# Building a Binder Around an Exposed Strand Edge

A phenylalanine in one of its loops gave this target site its most distinctive feature: an aromatic surface that a hydrophobic binder residue could cover. The target was a bacterial glycerophosphodiester phosphodiesterase, or perhaps one domain of it. The binder was a minibinder of 71 residues. Structures and outcomes alike were computed by a prediction model, not measured.

Target sequence: MDHSSVTVRRHDTSSTRRGRATAGPSGHRDPVIIQSFETSNLRELDSMIDVPLAQLVDASGGPADLPGTTYASMLTPAGLAEVATYADGLGANKYVVIPRGATTPTAVVDDAHAEGLVVHVWTMRRENQFMDARFRRGTDPNAPGDLAAEVRVFLDAGVDGLFADHPDVAVRALASWLD

Starting binder sequence: MRLIMKDGIPVIEVKFDDIEEVVEFVEKLVEKGIEPVVNVESDPTDITVELIFKDSPAFLISVDPENPFNF

Predicted complex (target, then binder):
């Protein structure tokens, strides 16, 4: 009898990191994701639990457990290859993907995908003060900007998911984008 | 365990002494079918876990509607 369980084994395979995080033959999805801005706890967790892991990266600074390392260095192709040895995804500050004032994305999504990393961006927030200038509406920093346009620009960049403060707007923008 | 506000978003904060306790905790969440995003922060004295649940105002929206984290 096939219970459609995930059959990832840590010691039996030289398979890619990605194979262990992928749902089993039944299409079962893991209900949990673990994220961290640090690296050593993710490396430990990789050896101990079979749930998706994501490396969080900010637009500046670096992981607290590696004082000489910057998030920028982790986002190079070599850095992403290293992240892929212990993580299944990248949780990126949105400005790592599309910097303030830029009209096109950086290579980060494409480079992460090349290593088999899923990419989530954070955080889609409704108010003008939390958006790049091109998405803002009016001059009131607390008034809503064009969140739907911002969401679509990140979807066009190829992100696999978005953290959002106002999920109703983001969900509608995603539904429209998928049509 | 306590409820805190982080950037206007309610999160549940739990502290653990070591990573093995975090693993046991997360395995119980998986067993019960609970679908949080789990943020982990380690320092020399403890490990802080923050839970963000599916019905939170700030949760992950997956491009694939049948795959909550798109892994």
């Amino acid at each position: 009898m096939d219970h459609s369980s995930v059959t990832v084994r840590r010691h039996d395979t030289s398979s890619t990191r990605r194979g262990r995080a992928t749902a089993g033959p039944s299409g079962h999805r893991d209900p949990v994701i673990i994220q961290s801005f640090e690296t050593s706890n993710l490396r430990e967790l990789d050896s101990m639990i079979d749930v998706p892991l994501a490396q969080l990266v900010d637009a500046s600074g670096g992981p607290a457990d590696l004082p000489g390392t910057t998030y920028a260095s982790m986002l190079t192709p070599a850095g992403l290859a290293e992240v892929a040895t212990y993580a299944d995804g990248l949780g990126a500050n949105k400005y790592v993907v599309i910097p303030r004032g830029a009209t096109t994305p950086t290579a980060v999504v494409d480079d992460a995908h090349a290593e088999g990393l899923v990419v989530h961006v954070w955080t889609m927030r409704r108010e003008n003060q939390f958006m790049d200038a091109r998405f803002r509406r009016g001059t009131d920093p607390n008034a809503p900007g064009d969140l739907a346009a911002e969401v679509r620009v990140f979807l066009d960049a190829g992100v696999d998911g978005l953290f959002a403060d106002h999920p109703d707007v983001a969900v509608r923008a995603l539904a429209s984008w998928l049509d | 365990m306590r409820l805190i506000m982080k950037d206007g978003i309610p999160v549940i904060e739990v502290k653990f002494d070591d990573i093995e306790e975090v693993v046991e905790f997360v395995e119980k969440l998986v067993e019960k079918g609970i679908e949080p995003v789990v943020n982990v922060e380690s320092d020399p004295t403890d490990i802080t876990v923050e839970l963000i649940f599916k019905d939170s105002p700030a949760f992950l929206i997956s491009v694939d509607p049948e795959n909550p984290f798109n892994f």

That phenylalanine was the target's Phe163, and the binder's Val37 and Leu60 both lay against it. Beside it ran a target strand, Val32 to Ser36, which the binder's third strand (residues 36 to 42) paired with through backbone hydrogen bonds. The binder's first helix set Ile19, Val23 and Val26 against the target's Leu45, Met48, Ile49 and Ile34. Its C-terminal loop, ending at Phe71, covered the rest.

Each trial below changed the running best, meaning the best design so far.

## Trial 1: V40L and E41Y

Both mutations fell in the binder's third strand. Val40 lay against the target's Ile34, and its backbone bonded to Gln35 and Ser36. Glu41 only grazed the target's Glu38 and Asn41.

Predicted binding was stronger, and the pair became the running best. Leu40 kept every contact and also reached Asn41, while Tyr41 grazed the same two residues as before. One possible reason is that removing Glu41's negative charge eased repulsion from Glu38, though the two mutations were not separated.

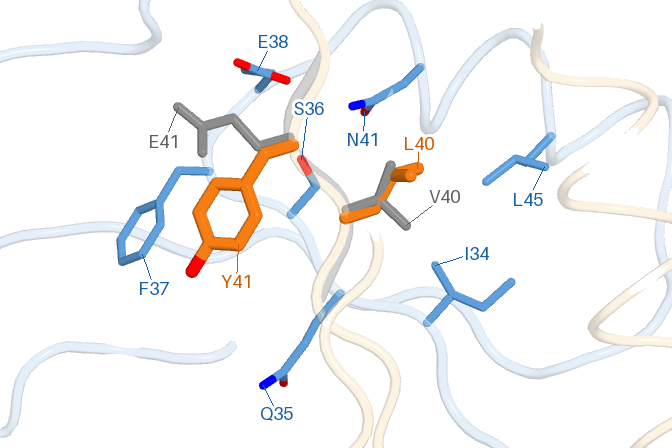
V40L and E41Y near the target's Ile34, Gln35, Glu38 and Asn41, with the old side chains in gray, the new ones in orange and the target's residues in blue. These views use one predicted model apiece and draw its polar contacts as dashes; the text follows the consensus of the predictions, so the two can differ.

## Trial 2: V30I and F71L

Val30, in the helix, lay against the target's Val32. Phe71, the last residue, touched Ile33, Pro52, Asp88, Gly89, Val118 and His120, and its backbone bonded to Arg29.

The model predicted weaker binding, so neither mutation was kept. Ile30 still met Val32, but Leu71 had only a faint touch on Val118. The binder shifted, and its Asn70 lost a hydrogen bond to the backbone of Asp160. Leucine's smaller size probably explains part of the lost contact at 71.

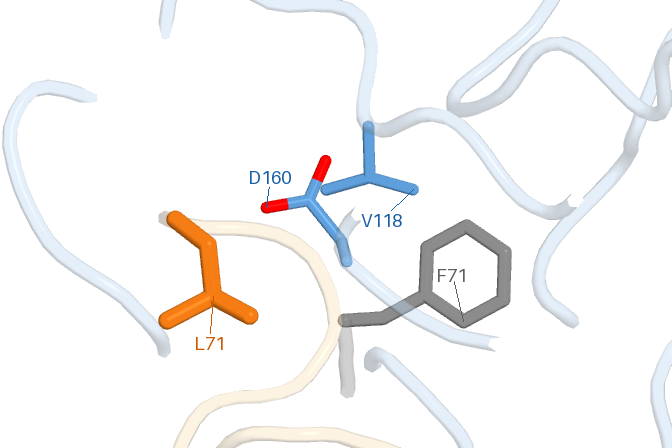
F71L near the target's Val118 and Asp160, with the old binder laid onto the new pose.

## Trial 3: P36I and L40K

Pro36, at the start of the third strand, lay against the target's Val32 and shared a backbone bond with Ile33. Leu40 lay against Ile34 and Asn41, with its backbone bonded to Gln35 and Ser36.

Predicted binding was far weaker, and the running best stood. The model could not place this variant reliably, so its contacts cannot be read. A plausible reason is that Lys40 brought a charge to a spot facing hydrophobic Ile34.

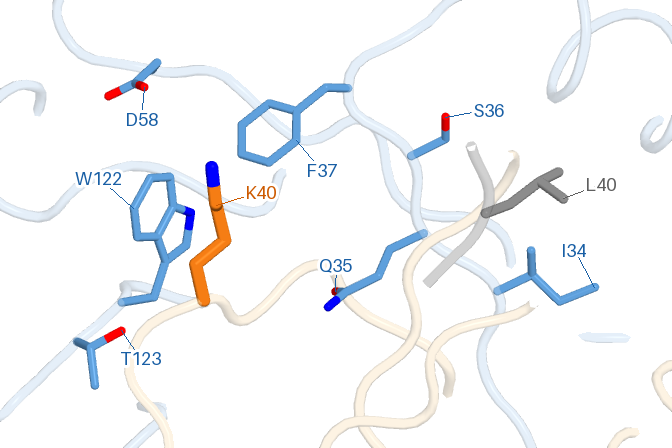
L40K near the target's Ile34, Gln35 and Ser36, with the variant laid onto the earlier design's pose.

## Trial 4: P36A, N39D and F71M

Pro36 and Phe71 had the contacts already described. Asn39, between them in sequence, hydrogen-bonded to the target's Gln35.

This set gave stronger predicted binding and became the running best. Ala36 left Val32 but formed backbone bonds with both Pro31 and Ile33. Asp39 kept its hydrogen bond and also lay against Gln35. Met71 touched only Asp88, far less than Phe71 had, so contact count does not explain the gain. Alanine's small size may have suited the close strand pairing, but the three mutations were never tested apart.

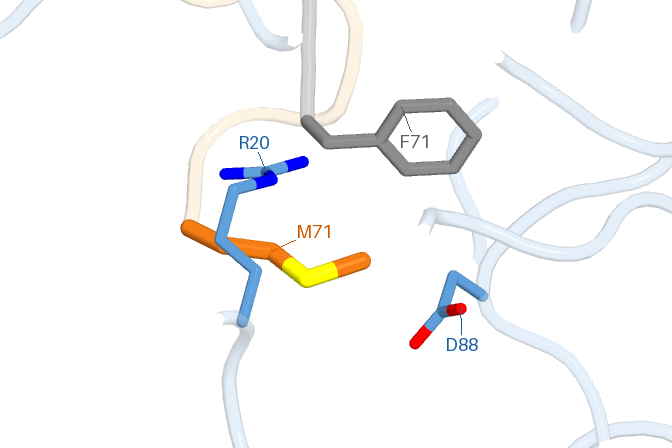
F71M near the target's Arg20 and Asp88, with the old binder laid onto the new pose.

## Trial 5: A58I and S62P

Both residues sat in the C-terminal loop. Ala58 lightly touched the target's Phe163 and Ala164, and Ser62 grazed Asp160, Gly161 and Leu174.

Predicted binding was about the same, and the mutations were not carried forward. Ile58 settled against Thr123, Phe163, Ala164 and Asp165, and Pro62 still made only glancing contact. Meanwhile the binder's Pro57 came away from Pro167, and Ile61 from Leu162. The larger side chain's gains were perhaps offset by these losses.

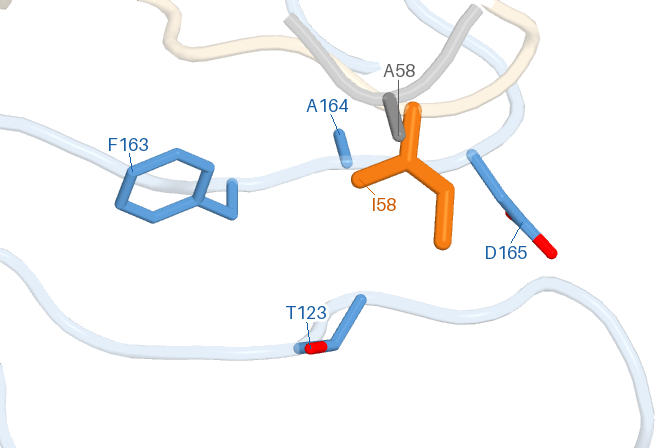
A58I near the target's Thr123, Phe163, Ala164 and Asp165.

## Trial 6: A36I and D39L

Ala36 paired through its backbone with the target's Pro31 and Ile33. Asp39 hydrogen-bonded to Gln35 and lay against it.

Binding was predicted to be weaker, so the running best was unchanged. Ile36 kept both backbone bonds and added contact with Val32. Leu39 still lay against Gln35 but lost the hydrogen bond, and Met71 left Asp88. A likely factor is that leucine's nonpolar side chain cannot hydrogen-bond with Gln35.

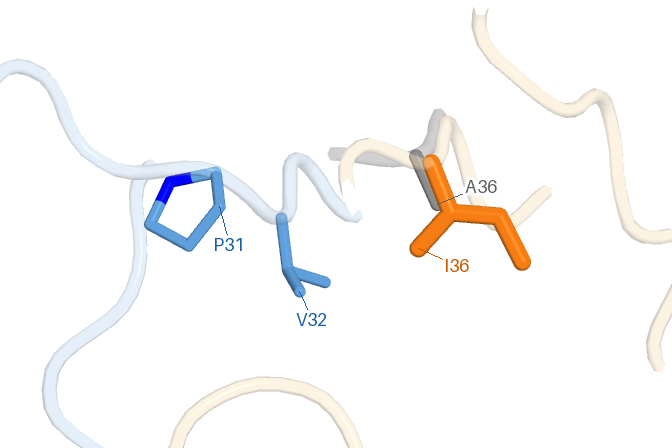
A36I near the target's Pro31 and Val32.

## Trial 7: P65G and E66W

Pro65, in the C-terminal loop, had no lasting contact with the target. Its neighbor Glu66 came only marginally near His28.

Weaker binding was predicted, and both mutations were dropped. Trp66 lay across the target's Arg9, Ile33, Pro52, Val118 and His120, and its backbone bonded to Arg9. Yet the binder shifted: Phe69 left Ile33, and Met71 left Asp88. The bulky tryptophan may have displaced its neighbors.

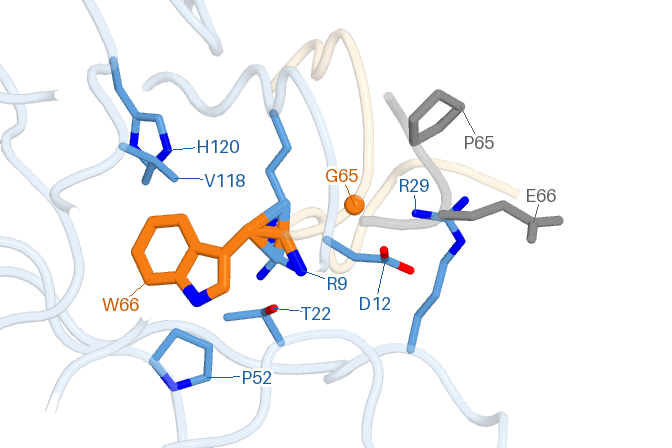
P65G and E66W near the target's Arg9, Pro52, Val118 and His120, with the old binder laid onto the new pose.

## Trial 8: V37I and K54Y

Val37, in the third strand, lay against the target's Gln35 and Phe163. Lys54, in a loop, had no lasting contact.

The prediction was for weaker binding, and the running best remained. Ile37 kept both neighbors and added Ile33, while Tyr54 lay against Arg29. Elsewhere Pro57 lost Pro167 and Ile61 lost Leu162, but other loop contacts appeared. The contacts do not clearly explain the result.

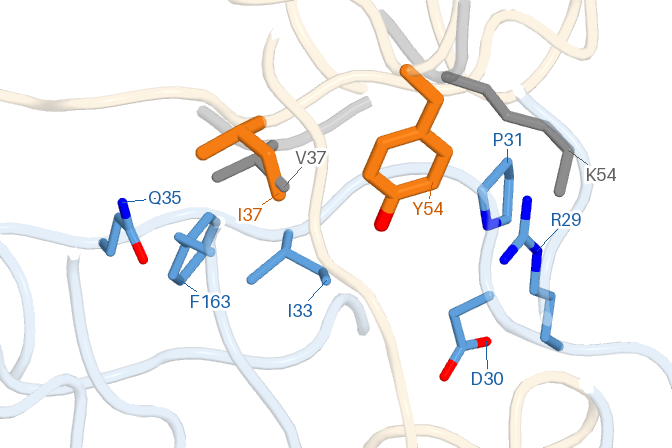
V37I and K54Y near the target's Arg29, Ile33, Gln35 and Phe163.

## Trial 9: A36W and L40S

Ala36 made its backbone bonds with the target's Pro31 and Ile33. Leu40 lay against Ile34 and Asn41, with its backbone bonded to Gln35 and Ser36.

Predicted binding was far weaker, and neither mutation was retained. Again the model gave no dependable placement, so no new contacts can be described. Polar Ser40 probably suited the surroundings of Ile34 poorly, although the much larger Trp36 could equally be to blame.

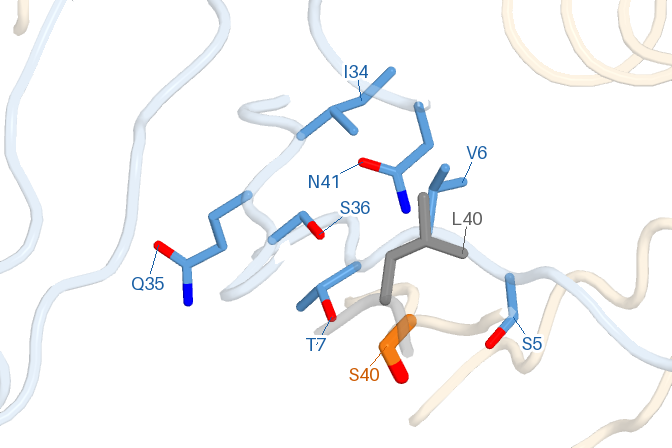
L40S near the target's Ile34, Gln35, Ser36 and Asn41.

## Trial 10: L40I, I61L and F69R

Leu40 was as in the previous trial. Ile61, in the C-terminal loop, shared backbone bonds with the target's Leu162 and lay against Leu162, Pro167 and Val171. Phe69 covered Ile33, Pro52, Asp88, Gly89, Val118 and His120.

The three together gave weaker predicted binding and were set aside. Ile40 kept all of its contacts. Leu61 kept its backbone pairing but now lay against Ala170 and Val171. Arg69 ended up close to the target's Arg29, and repulsion between like charges is a reasonable suspect.

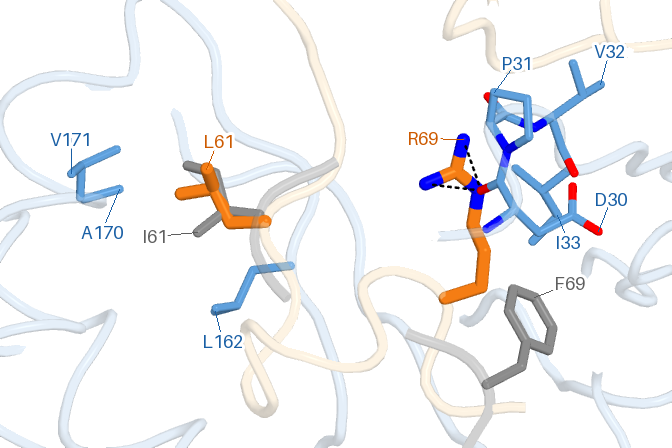
I61L and F69R near the target's Asp30, Ile33, Leu162, Ala170 and Val171.

## Trial 11: K54Q and L60T

Lys54 had no lasting contact. Leu60 lay against the target's His120, Gly161, Leu162 and Phe163.

Binding was predicted to be far weaker, and the running best held. Thr60 formed backbone bonds with Ser5, Val6 and Thr7 and kept His120 and Phe163, but lost Gly161 and Leu162. Gln54 merely brushed Val6. The binder shifted, and Val37 left Phe163. Threonine, smaller and more polar than leucine, probably covered the hydrophobic surface less well.

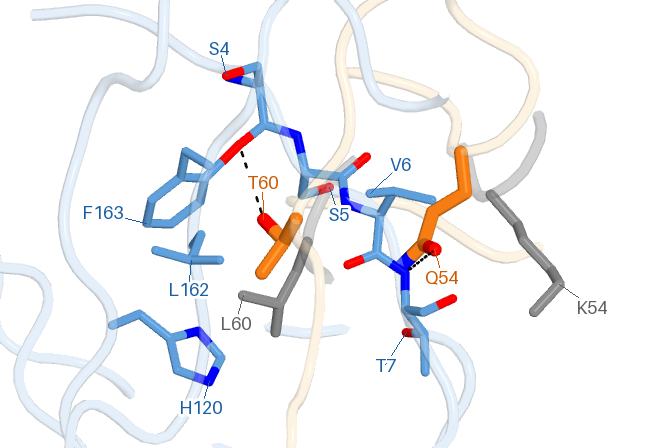
K54Q and L60T near the target's Ser5, Val6, His120 and Phe163.

## Trial 12: V23L, A36D and M71I

Val23, in the helix, lay against the target's Met48 and Ile49. Ala36 made its two backbone bonds, and Met71 touched Asp88.

Predicted binding was far weaker, so nothing was carried forward. The variant had no trustworthy placement, leaving its contacts unknown. Asp36 put a negative charge among hydrophobic neighbors, which may have contributed, but three mutations were in play.

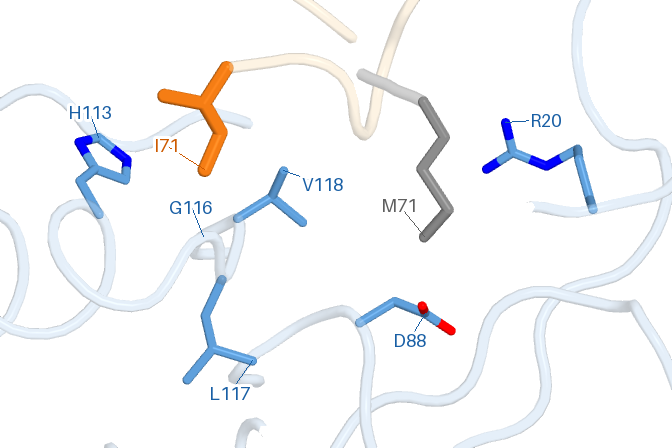
M71I near the target's Asp88, Leu117 and Val118, with the variant laid onto the earlier design's pose.

## Trial 13: L40V and S56N

Leu40 still lay against the target's Ile34 and Asn41, with its backbone bonded to Gln35 and Ser36. Ser56, in a loop, had no lasting contact.

Predicted binding was stronger, and this pair became the running best. Val40 kept the backbone bonds but gave up the side-chain contacts, and Asn56 touched nothing lasting. Ile19 also left Glu44. Nothing in these contacts explains the improvement.

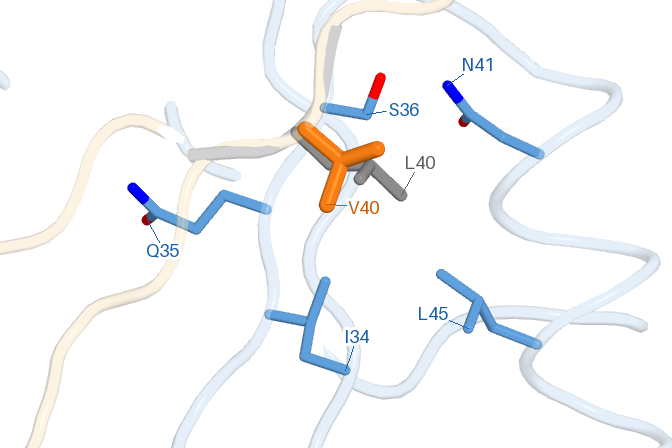
L40V near the target's Ile34, Gln35, Ser36 and Asn41.

## Trial 14: E66D and F69L

In the new running best, Glu66 formed a salt bridge with the target's Arg29. Phe69 lay against Asp30, Pro31, Val32 and Ile33, and its backbone bonded to His120.

Predicted binding hardly changed, and the mutations were not adopted. Asp66 met Arg29 through a backbone hydrogen bond instead. Leu69 kept only Asp30 and Pro31, consistent with its smaller size.

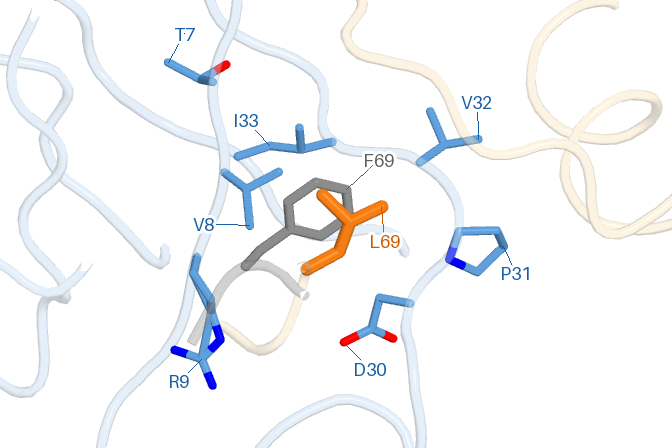
F69L near the target's Asp30, Pro31, Val32 and Ile33.

## Trial 15: V26L and A58I

Val26, in the helix, lay against the target's Val32, Ile34 and Ile49. Ala58 touched Phe163 and Ala164 lightly.

The model predicted far weaker binding, and the running best stayed. Leu26 kept only Ile34, whereas Ile58 gained firmer contact with Phe163, Ala164 and Asp165. Leucine's extra size may have fitted badly at 26. A58I had made little difference in its earlier pairing, which points toward V26L without proving it.

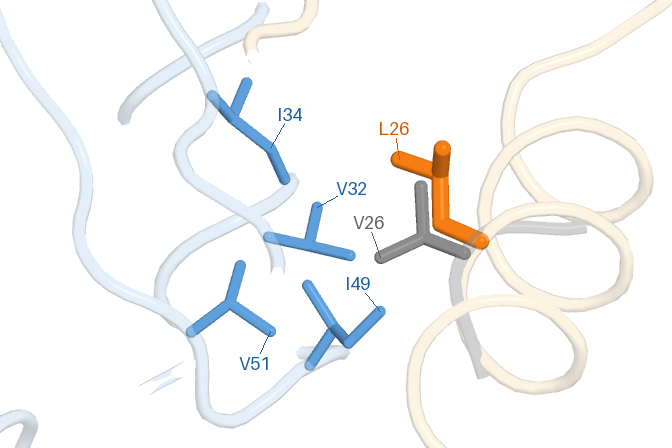
V26L near the target's Val32, Ile34 and Ile49.

## Trial 16: D7Q, E35L and P57F

Asp7 formed a salt bridge with the target's Arg125. Glu35 lay against Pro31, and Pro57 against Pro167.

Predicted binding was far weaker, and all three mutations were discarded. Gln7 kept only a backbone hydrogen bond to Arg125, Leu35 still met Pro31, and Phe57 lost its lasting contact. Losing the opposite-charge pair at Arg125 is one likely cause among three changes.

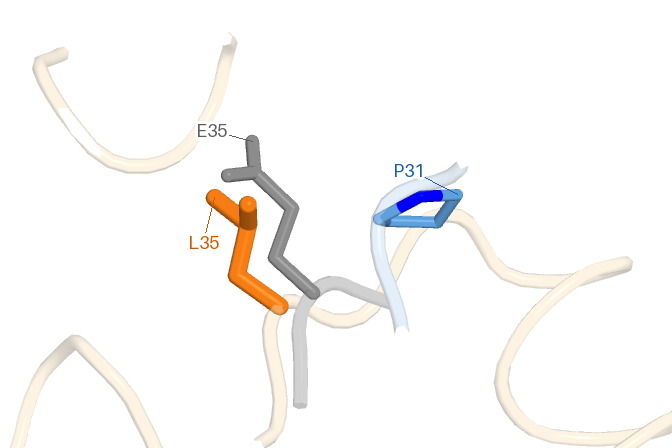
E35L near the target's Pro31.

## Trial 17: A36Y and M71Y

Ala36 still paired with the target's Pro31 and Ile33. Met71 now lay against Ile33, Pro52, Asp88 and Val118.

This pair brought far weaker predicted binding and was not kept. Tyr36 lay against Val32 but lost the backbone bond with Pro31, and Tyr71 kept only Val118. The bulk of tyrosine at 36 may have disturbed the strand pairing.

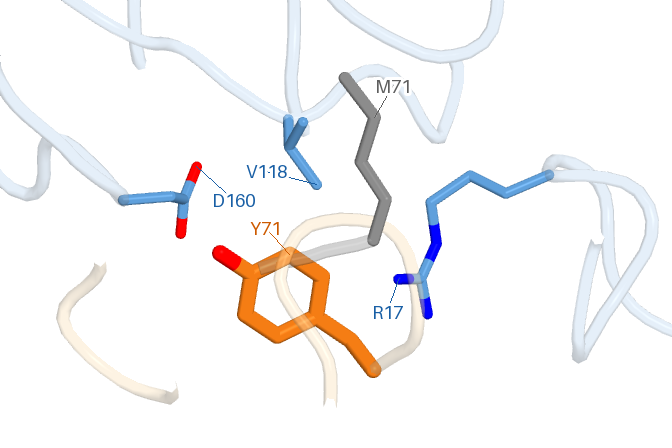
M71Y near the target's Arg17, Val118 and Asp160, with the old binder laid onto the new pose.

## Trial 18: I9A and A36V

Ile9, in the binder's second strand, just touched the target's Asp165. Ala36 held its backbone bonds with Pro31 and Ile33.

Predicted binding was weaker, leaving the running best in place. Val36 kept both bonds and added Val32, but the binder's Leu29 left Val32 and Met71 left Pro52. The larger Val36 may have taken space that Leu29 had used. Ala9 lost its slight contact.

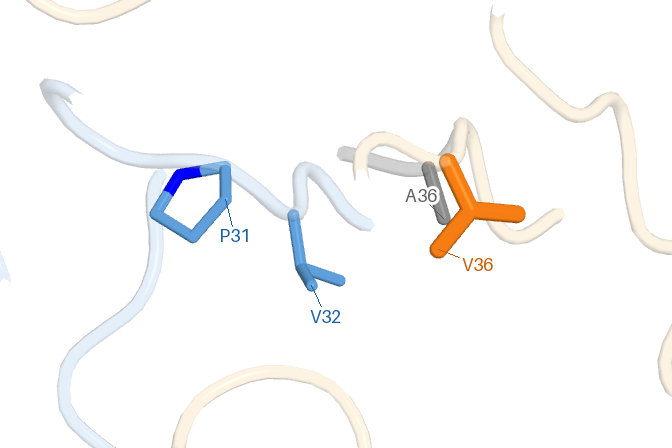
A36V near the target's Pro31 and Val32.

## The final design

The best design was the one reached with L40V and S56N. It differed from the start by P36A, N39D, E41Y, S56N and F71M, with position 40 back to valine. Its predicted binding was far stronger than the starting design's.

Final binder sequence: MRLIMKDGIPVIEVKFDDIEEVVEFVEKLVEKGIEAVVDVYSDPTDITVELIFKDNPAFLISVDPENPFNM

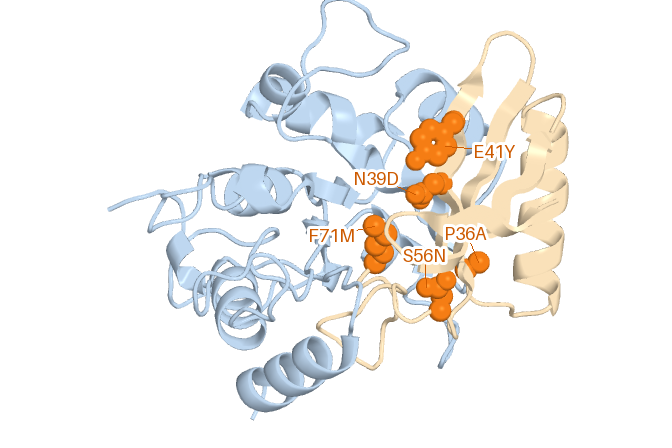
The whole final complex, with the target in pale blue, the binder in pale orange and the side chains that differ from the start as orange spheres.

## What this target wants from a binder

The predictions favored a strand that pairs with the target's Pro31, Ile33 and Gln35. At position 36 they favored alanine: isoleucine, valine, tyrosine, tryptophan and aspartate all appeared in weaker sets, though never alone. Position 39 favored a side chain that can hydrogen-bond to Gln35. Position 40 accepted valine or leucine, while lysine and serine came with large losses.

On the helix, the predictions favored hydrophobic residues at 19, 23 and 26 facing Leu45, Met48 and Ile49, with valine the safer choice at 26.

In the C-terminal loop, they favored leucine at 60, against Phe163 and its neighbors. Position 69 favored a hydrophobic side chain, not arginine beside Arg29. Methionine at 71 belonged to the best design, while leucine, isoleucine and tyrosine there sat in weaker sets. Acidic residues suited Arg125 at position 7 and Arg29 at position 66.

The things to avoid were bulk at 36, polar or charged side chains at 40, and positive charge near the target's arginines. Most mutations were tested in company, so these remain leanings, not proofs. More contact did not reliably mean stronger predicted binding.